Researcher: The target is a bacterial protein annotated as an addiction module antitoxin.

Its sequence is: MANYKLVFRQSVAKDFRPIPNKDVTRILQRIEELQENPRPVGSEKLSGQERYRVRQGVYRIIYEVADELLIVTVVKVGHRKQVYKRS

The starting nanobody (VHH) is: QVQLVESGGGLVQAGGSLRLSCAASGFTFDDYNMGWYRQAPGKQRELVAAIIIWVRELYGDSVKGRFTISRGNAKNTVYLQMNSLSVEDTAVYYCARAGLGRFTVTRASDMDYWGQGTQVTVSS

Where is the site?

Modeller: It spans a mostly helical surface, with adjoining loops and a strand near the target's N-terminus. The structures and binding outcomes are all predictions, with no affinity measurements behind them. Numbering runs sequentially along each chain, without an antibody scheme.

Researcher: What does p.Phe103Arg do? This CDR3 phenylalanine rests against target Leu6, Phe8 and Leu28, and its backbone hydrogen-bonds to target Glu32.

Modeller: Predicted binding is greatly reduced, and no reliable bound arrangement emerges. A charged side chain probably suits that hydrophobic patch poorly. The starting design remains the current lead, on which each mutant is built.

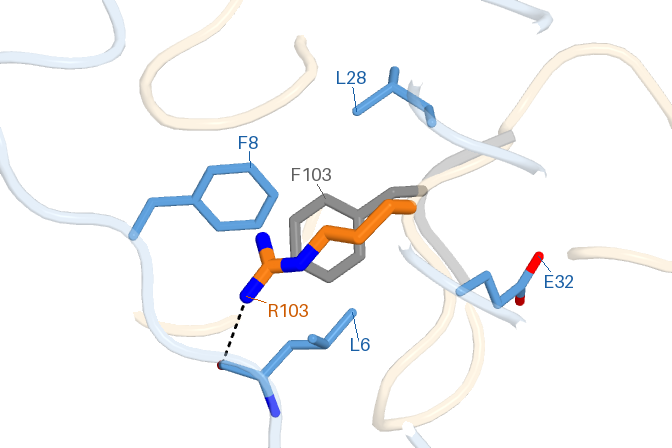
The p.Phe103Arg mutation, with the old side chain gray, the new one orange, and target Leu6, Phe8, Leu28 and Glu32 blue. In every panel, a dashed line is a polar contact in that particular model; a bond that most other predictions lack is treated as absent in the text.

Researcher: And p.Trp54Leu/p.Gly101Ser? Trp54 in CDR2 touches target Phe8, while the backbone of Gly101 in CDR3 hydrogen-bonds to target Gln35.

Modeller: The pair reduces predicted binding and is dropped. Its contacts are uncertain. Losing the broad tryptophan ring may matter, but the two effects cannot be separated.

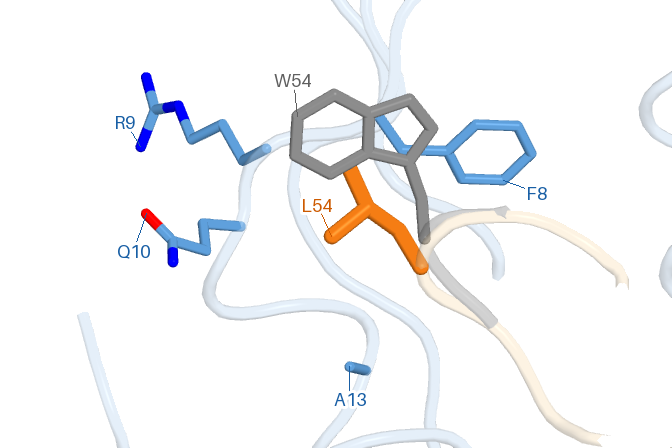
The p.Trp54Leu mutation beside target Phe8, Arg9, Gln10 and Ala13.

Researcher: What about p.Phe103Lys, replacing the ring that lies on target Leu6, Phe8 and Leu28?

Modeller: Predicted binding is sharply reduced, and the nanobody cannot be placed with confidence. Lysine's hydrocarbon stem seems a poor substitute for a ring, and burying its charged tip would be costly.

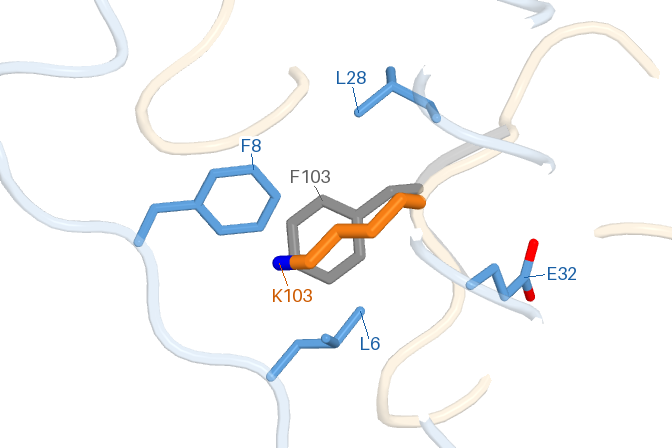
The p.Phe103Lys mutation with target Leu6, Phe8, Leu28 and Glu32.

Researcher: In CDR2, Arg56 hydrogen-bonds to the target backbone at Phe16 and Ile19 and to target Asn21, and leans on target Val24. How does p.Arg56Asn fare?

Modeller: It greatly reduces predicted binding, leaving no dependable model of the complex. Asparagine can donate hydrogen bonds, but probably lacks the reach to replace arginine's.

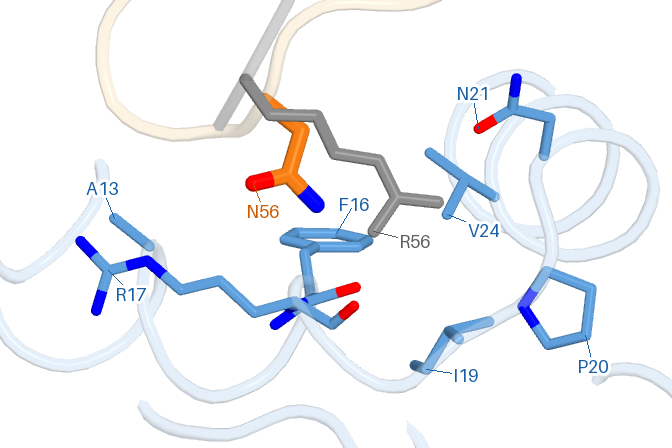
The p.Arg56Asn mutation near target Phe16, Ile19, Asn21 and Val24.

Researcher: Thr106 in CDR3 only grazes target Thr25. What happens with p.Thr106Asp?

Modeller: Predicted binding is essentially unchanged, so threonine stays. Aspartate also just brushes Thr25, suggesting a peripheral position. Elsewhere, binder Ile53 gains contact with target Phe8, and binder Trp54 with target Arg9 and Ala13, while binder Val55 and Thr104 lose target Leu28.

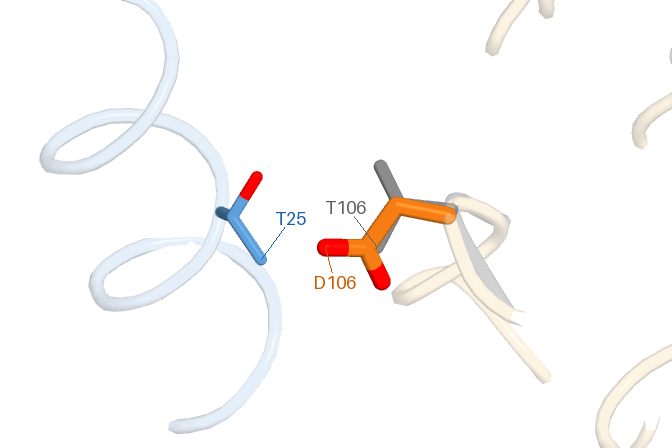
The p.Thr106Asp mutation beside target Thr25.

Researcher: How about p.Phe103Tyr, at the position facing target Leu6, Phe8 and Leu28?

Modeller: Predicted binding is improved, and this mutant becomes the current lead. Tyrosine keeps that packing and the backbone hydrogen bond to target Glu32. Its hydroxyl has no evident partner, so the contacts do not explain the gain.

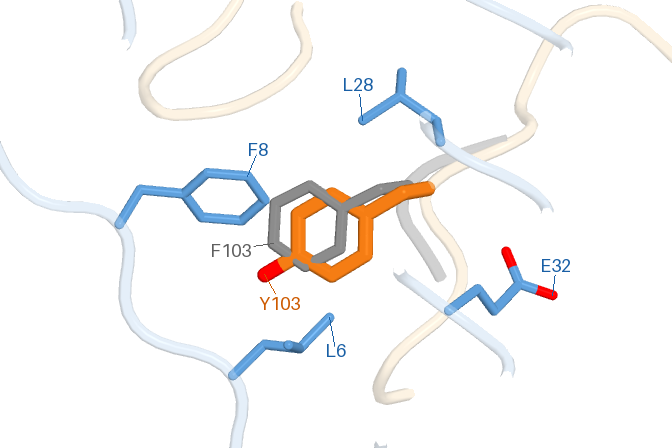
The p.Phe103Tyr mutation among target Leu6, Phe8, Leu28 and Glu32.

Researcher: In that lead, Asp31 in CDR1 forms a salt bridge with target Lys5, and Leu58 in CDR2 touches target Asn21. What follows from p.Asp31Arg/p.Leu58Asp?

Modeller: Predicted binding is heavily reduced, with no trustworthy placement. Arginine may repel Lys5, and aspartate removes a nonpolar surface next to Asn21. Either or both could be responsible.

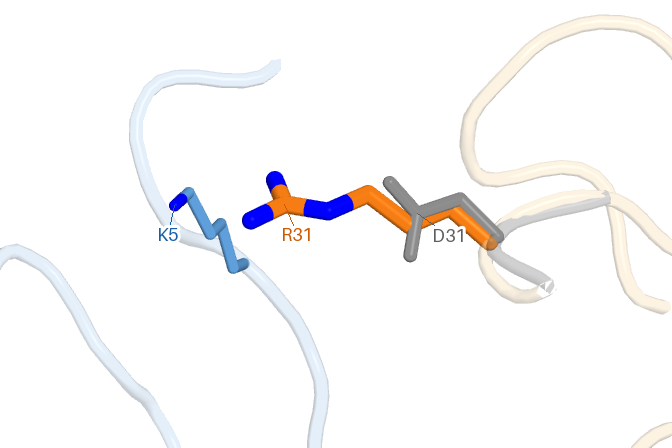
The p.Asp31Arg mutation beside target Lys5.

Researcher: Binder Tyr103 now covers target Leu6, Phe8 and Leu28. What does p.Tyr103His do?

Modeller: It strongly reduces predicted binding, and the bound geometry is uncertain. Aromaticity alone appears insufficient, since histidine's ring is smaller and more polar.

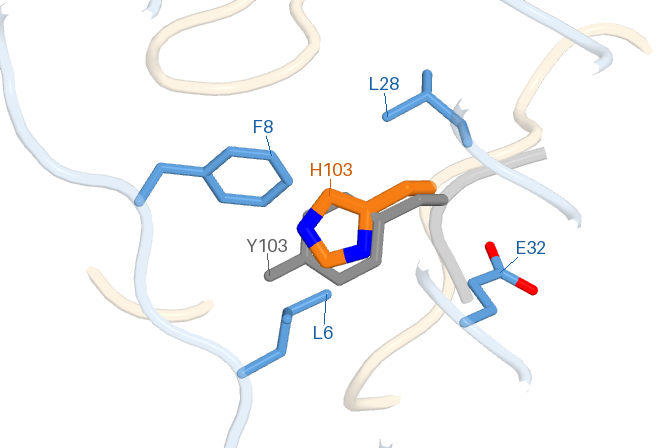
The p.Tyr103His mutation with target Leu6, Phe8, Leu28 and Glu32.

Researcher: And p.Gly101Leu, where the binder's backbone hydrogen-bonds to target Gln35?

Modeller: Predicted binding is greatly reduced. Leucine touches target Asn3, but the Gln35 bond disappears, and binder Ile52 and Tyr103 both lose target Leu28. New hydrogen bonds, from binder Arg56 to the target's Arg17 backbone and from binder Thr104 to target Glu32, apparently do not compensate. Leucine may shift the loop while offering no polar group to Gln35.

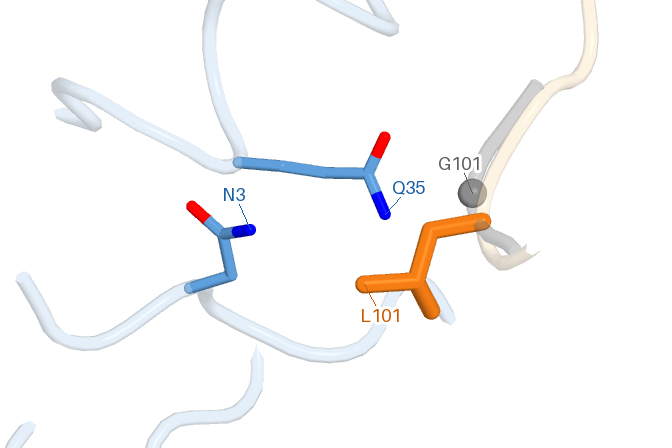
The p.Gly101Leu mutation with target Asn3 and Gln35.

Researcher: Val55 in CDR2 sits against target Phe16 and Leu28 in the current lead. What about p.Val55Ile?

Modeller: This improves predicted binding and is carried forward alongside Tyr103. Isoleucine keeps target Phe16 and trades Leu28 for Phe8. Binder Ile53 also reaches target Phe8, and binder Trp54 reaches target Ala13. The extra carbon plausibly fills this nonpolar space better.

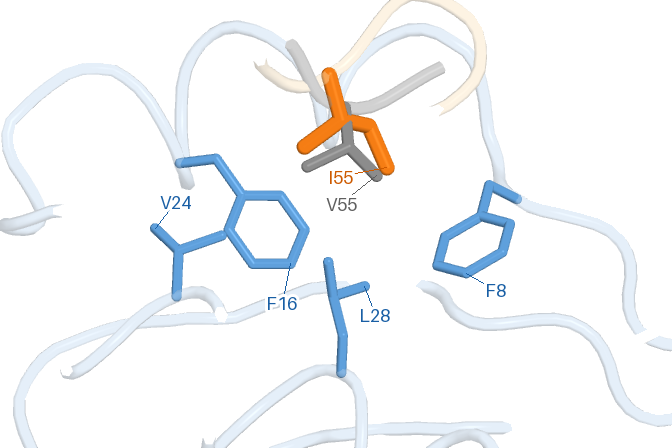
The p.Val55Ile mutation among target Phe8, Phe16, Val24 and Leu28.

Researcher: With that isoleucine against target Phe8 and Phe16, how does p.Ile55Phe fare?

Modeller: Predicted binding is sharply reduced. Phenylalanine retains both neighbours and adds target Ala13, but binder Ile52 loses target Leu28. The rigid ring may be too bulky for the surrounding loop to settle.

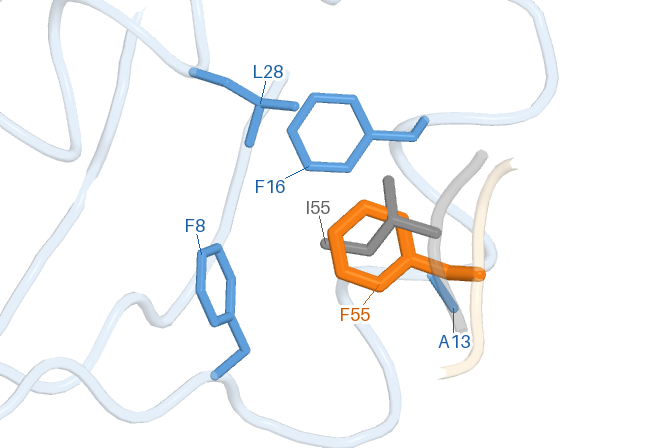
The p.Ile55Phe mutation among target Phe8, Ala13, Phe16 and Leu28.

Researcher: What about p.Arg56Glu, replacing the arginine bonded to target Asn21 and the target's Phe16 and Ile19 backbone?

Modeller: There is a large reduction in predicted binding, and no convincing complex. Glutamate is shorter, negatively charged and unable to donate hydrogen bonds to backbone carbonyls. Together with the asparagine mutant, this suggests a need for a long donor.

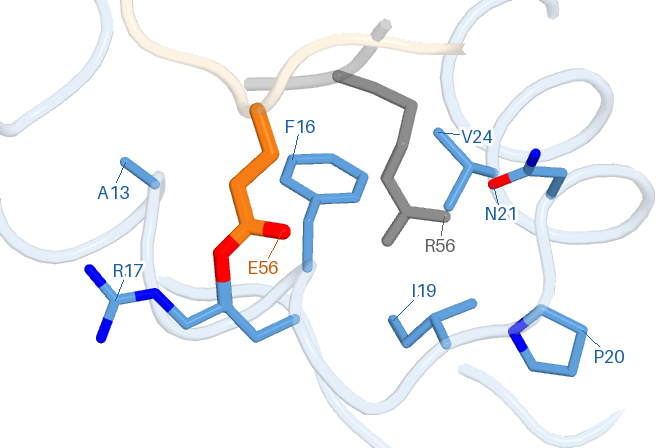
The p.Arg56Glu mutation near target Phe16, Ile19, Asn21 and Val24.

Researcher: And p.Ile55Leu/p.Gly101Gln? The isoleucine touches target Phe8 and Phe16, and the glycine backbone bonds to target Gln35.

Modeller: Predicted binding is improved, and both mutations enter the current lead. Leu55 nestles against target Phe8, Val12, Ala13 and Phe16. Gln101 lies along target Lys5 and Leu6, hydrogen-bonding to the Leu6 backbone and to Gln35. Binder Leu58 gains target Val24, the binder's Tyr59 backbone bonds to target Asn21, and binder Thr104 adds a bond to target Glu32, although binder Ile53 loses target Phe8.

Leucine's shape may fit position 55 well, and glutamine's amide may satisfy polar groups that leucine at 101 cannot. Neither mutation is isolated, so the credit belongs to the pair.

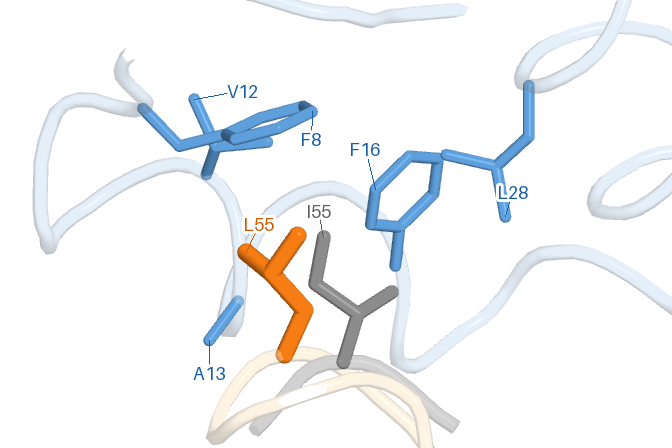
The p.Ile55Leu mutation among target Phe8, Val12, Ala13, Phe16 and Leu28.

Researcher: Binder Trp54 now spreads over target Phe8, Arg9, Gln10 and Ala13. What does p.Trp54Asp do?

Modeller: It reduces predicted binding. Aspartate only skims Ala13 and makes no salt bridge with Arg9. Packing also disappears between binder Ile52 and target Leu28, binder Leu55 and target Ala13, and binder Gln101 and target Leu6. The broad ring probably helps seat its neighbours.

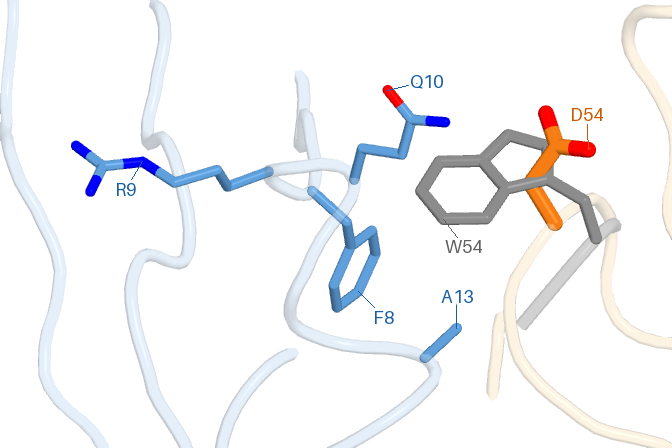
The p.Trp54Asp mutation beside target Phe8, Arg9, Gln10 and Ala13.

Researcher: How does p.Tyr103Asn fare, given the tyrosine's contacts with target Leu6, Phe8, Leu28 and Glu32?

Modeller: Predicted binding is greatly reduced, and the nanobody's position is unresolved. A small polar amide probably leaves the hydrophobic patch poorly covered.

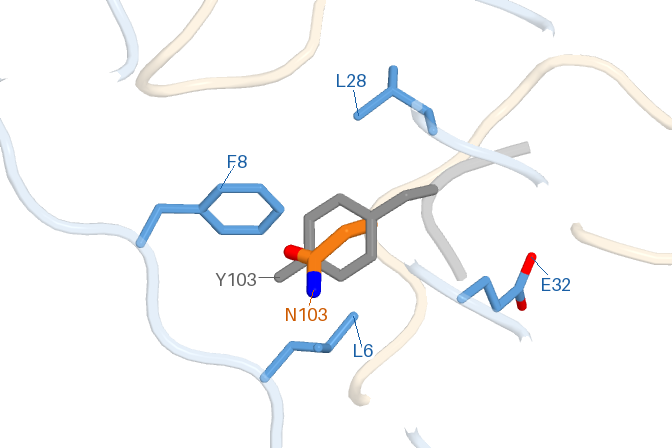
The p.Tyr103Asn mutation with target Leu6, Phe8, Leu28 and Glu32.

Researcher: And p.Tyr103Ile, starting from those same contacts?

Modeller: Predicted binding is strongly reduced. Isoleucine keeps the packing partners and backbone bond, and even adds packing against target Ile31 and Glu32, while binder Gln101 stops packing against target Leu6. These contacts hardly explain so large a loss. A flat ring may simply fit better than a branched chain.

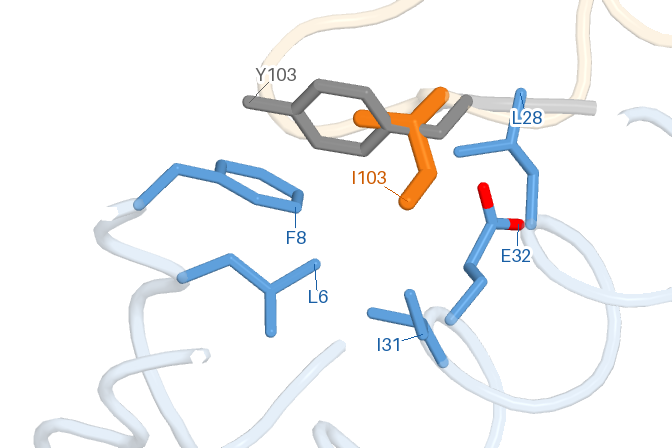
The p.Tyr103Ile mutation with target Leu6, Phe8, Leu28, Ile31 and Glu32.

Researcher: Which design is best overall?

Modeller: It is p.Val55Leu/p.Gly101Gln/p.Phe103Tyr, with greatly improved predicted binding over the start and a confidently modelled interface.

Its sequence is: QVQLVESGGGLVQAGGSLRLSCAASGFTFDDYNMGWYRQAPGKQRELVAAIIIWLRELYGDSVKGRFTISRGNAKNTVYLQMNSLSVEDTAVYYCARAGLQRYTVTRASDMDYWGQGTQVTVSS

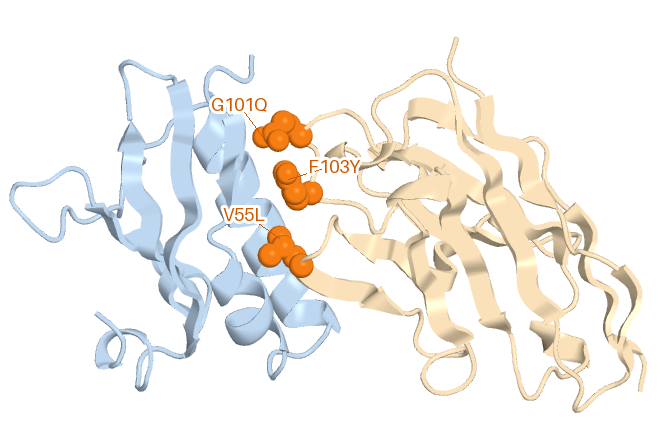
The whole final complex, with the target pale blue, the binder pale orange and the side chains that differ from the start as orange spheres.

Researcher: What does this target want from a binder?

Modeller: The predictions favor well-fitted hydrophobic packing around target Phe8, bordered by hydrogen bonds. In CDR2, that means broad tryptophan at 54, a medium aliphatic side chain at 55, and arginine at 56 reaching the target backbone. In CDR3, they favor a six-membered aromatic ring at 103, preferably tyrosine, and glutamine at 101, at least when paired with Leu55. Binder Arg102 and Thr104 hold target Glu32 through a salt bridge and hydrogen bonds, though no mutant tests them.

The predictions disfavor charged, smaller polar or branched replacements at 103, shorter or acidic ones at 56, aspartate at 54, phenylalanine at 55 and leucine at 101. Several poorer mutants also separate binder Ile52 from target Leu28, so that contact appears worth preserving.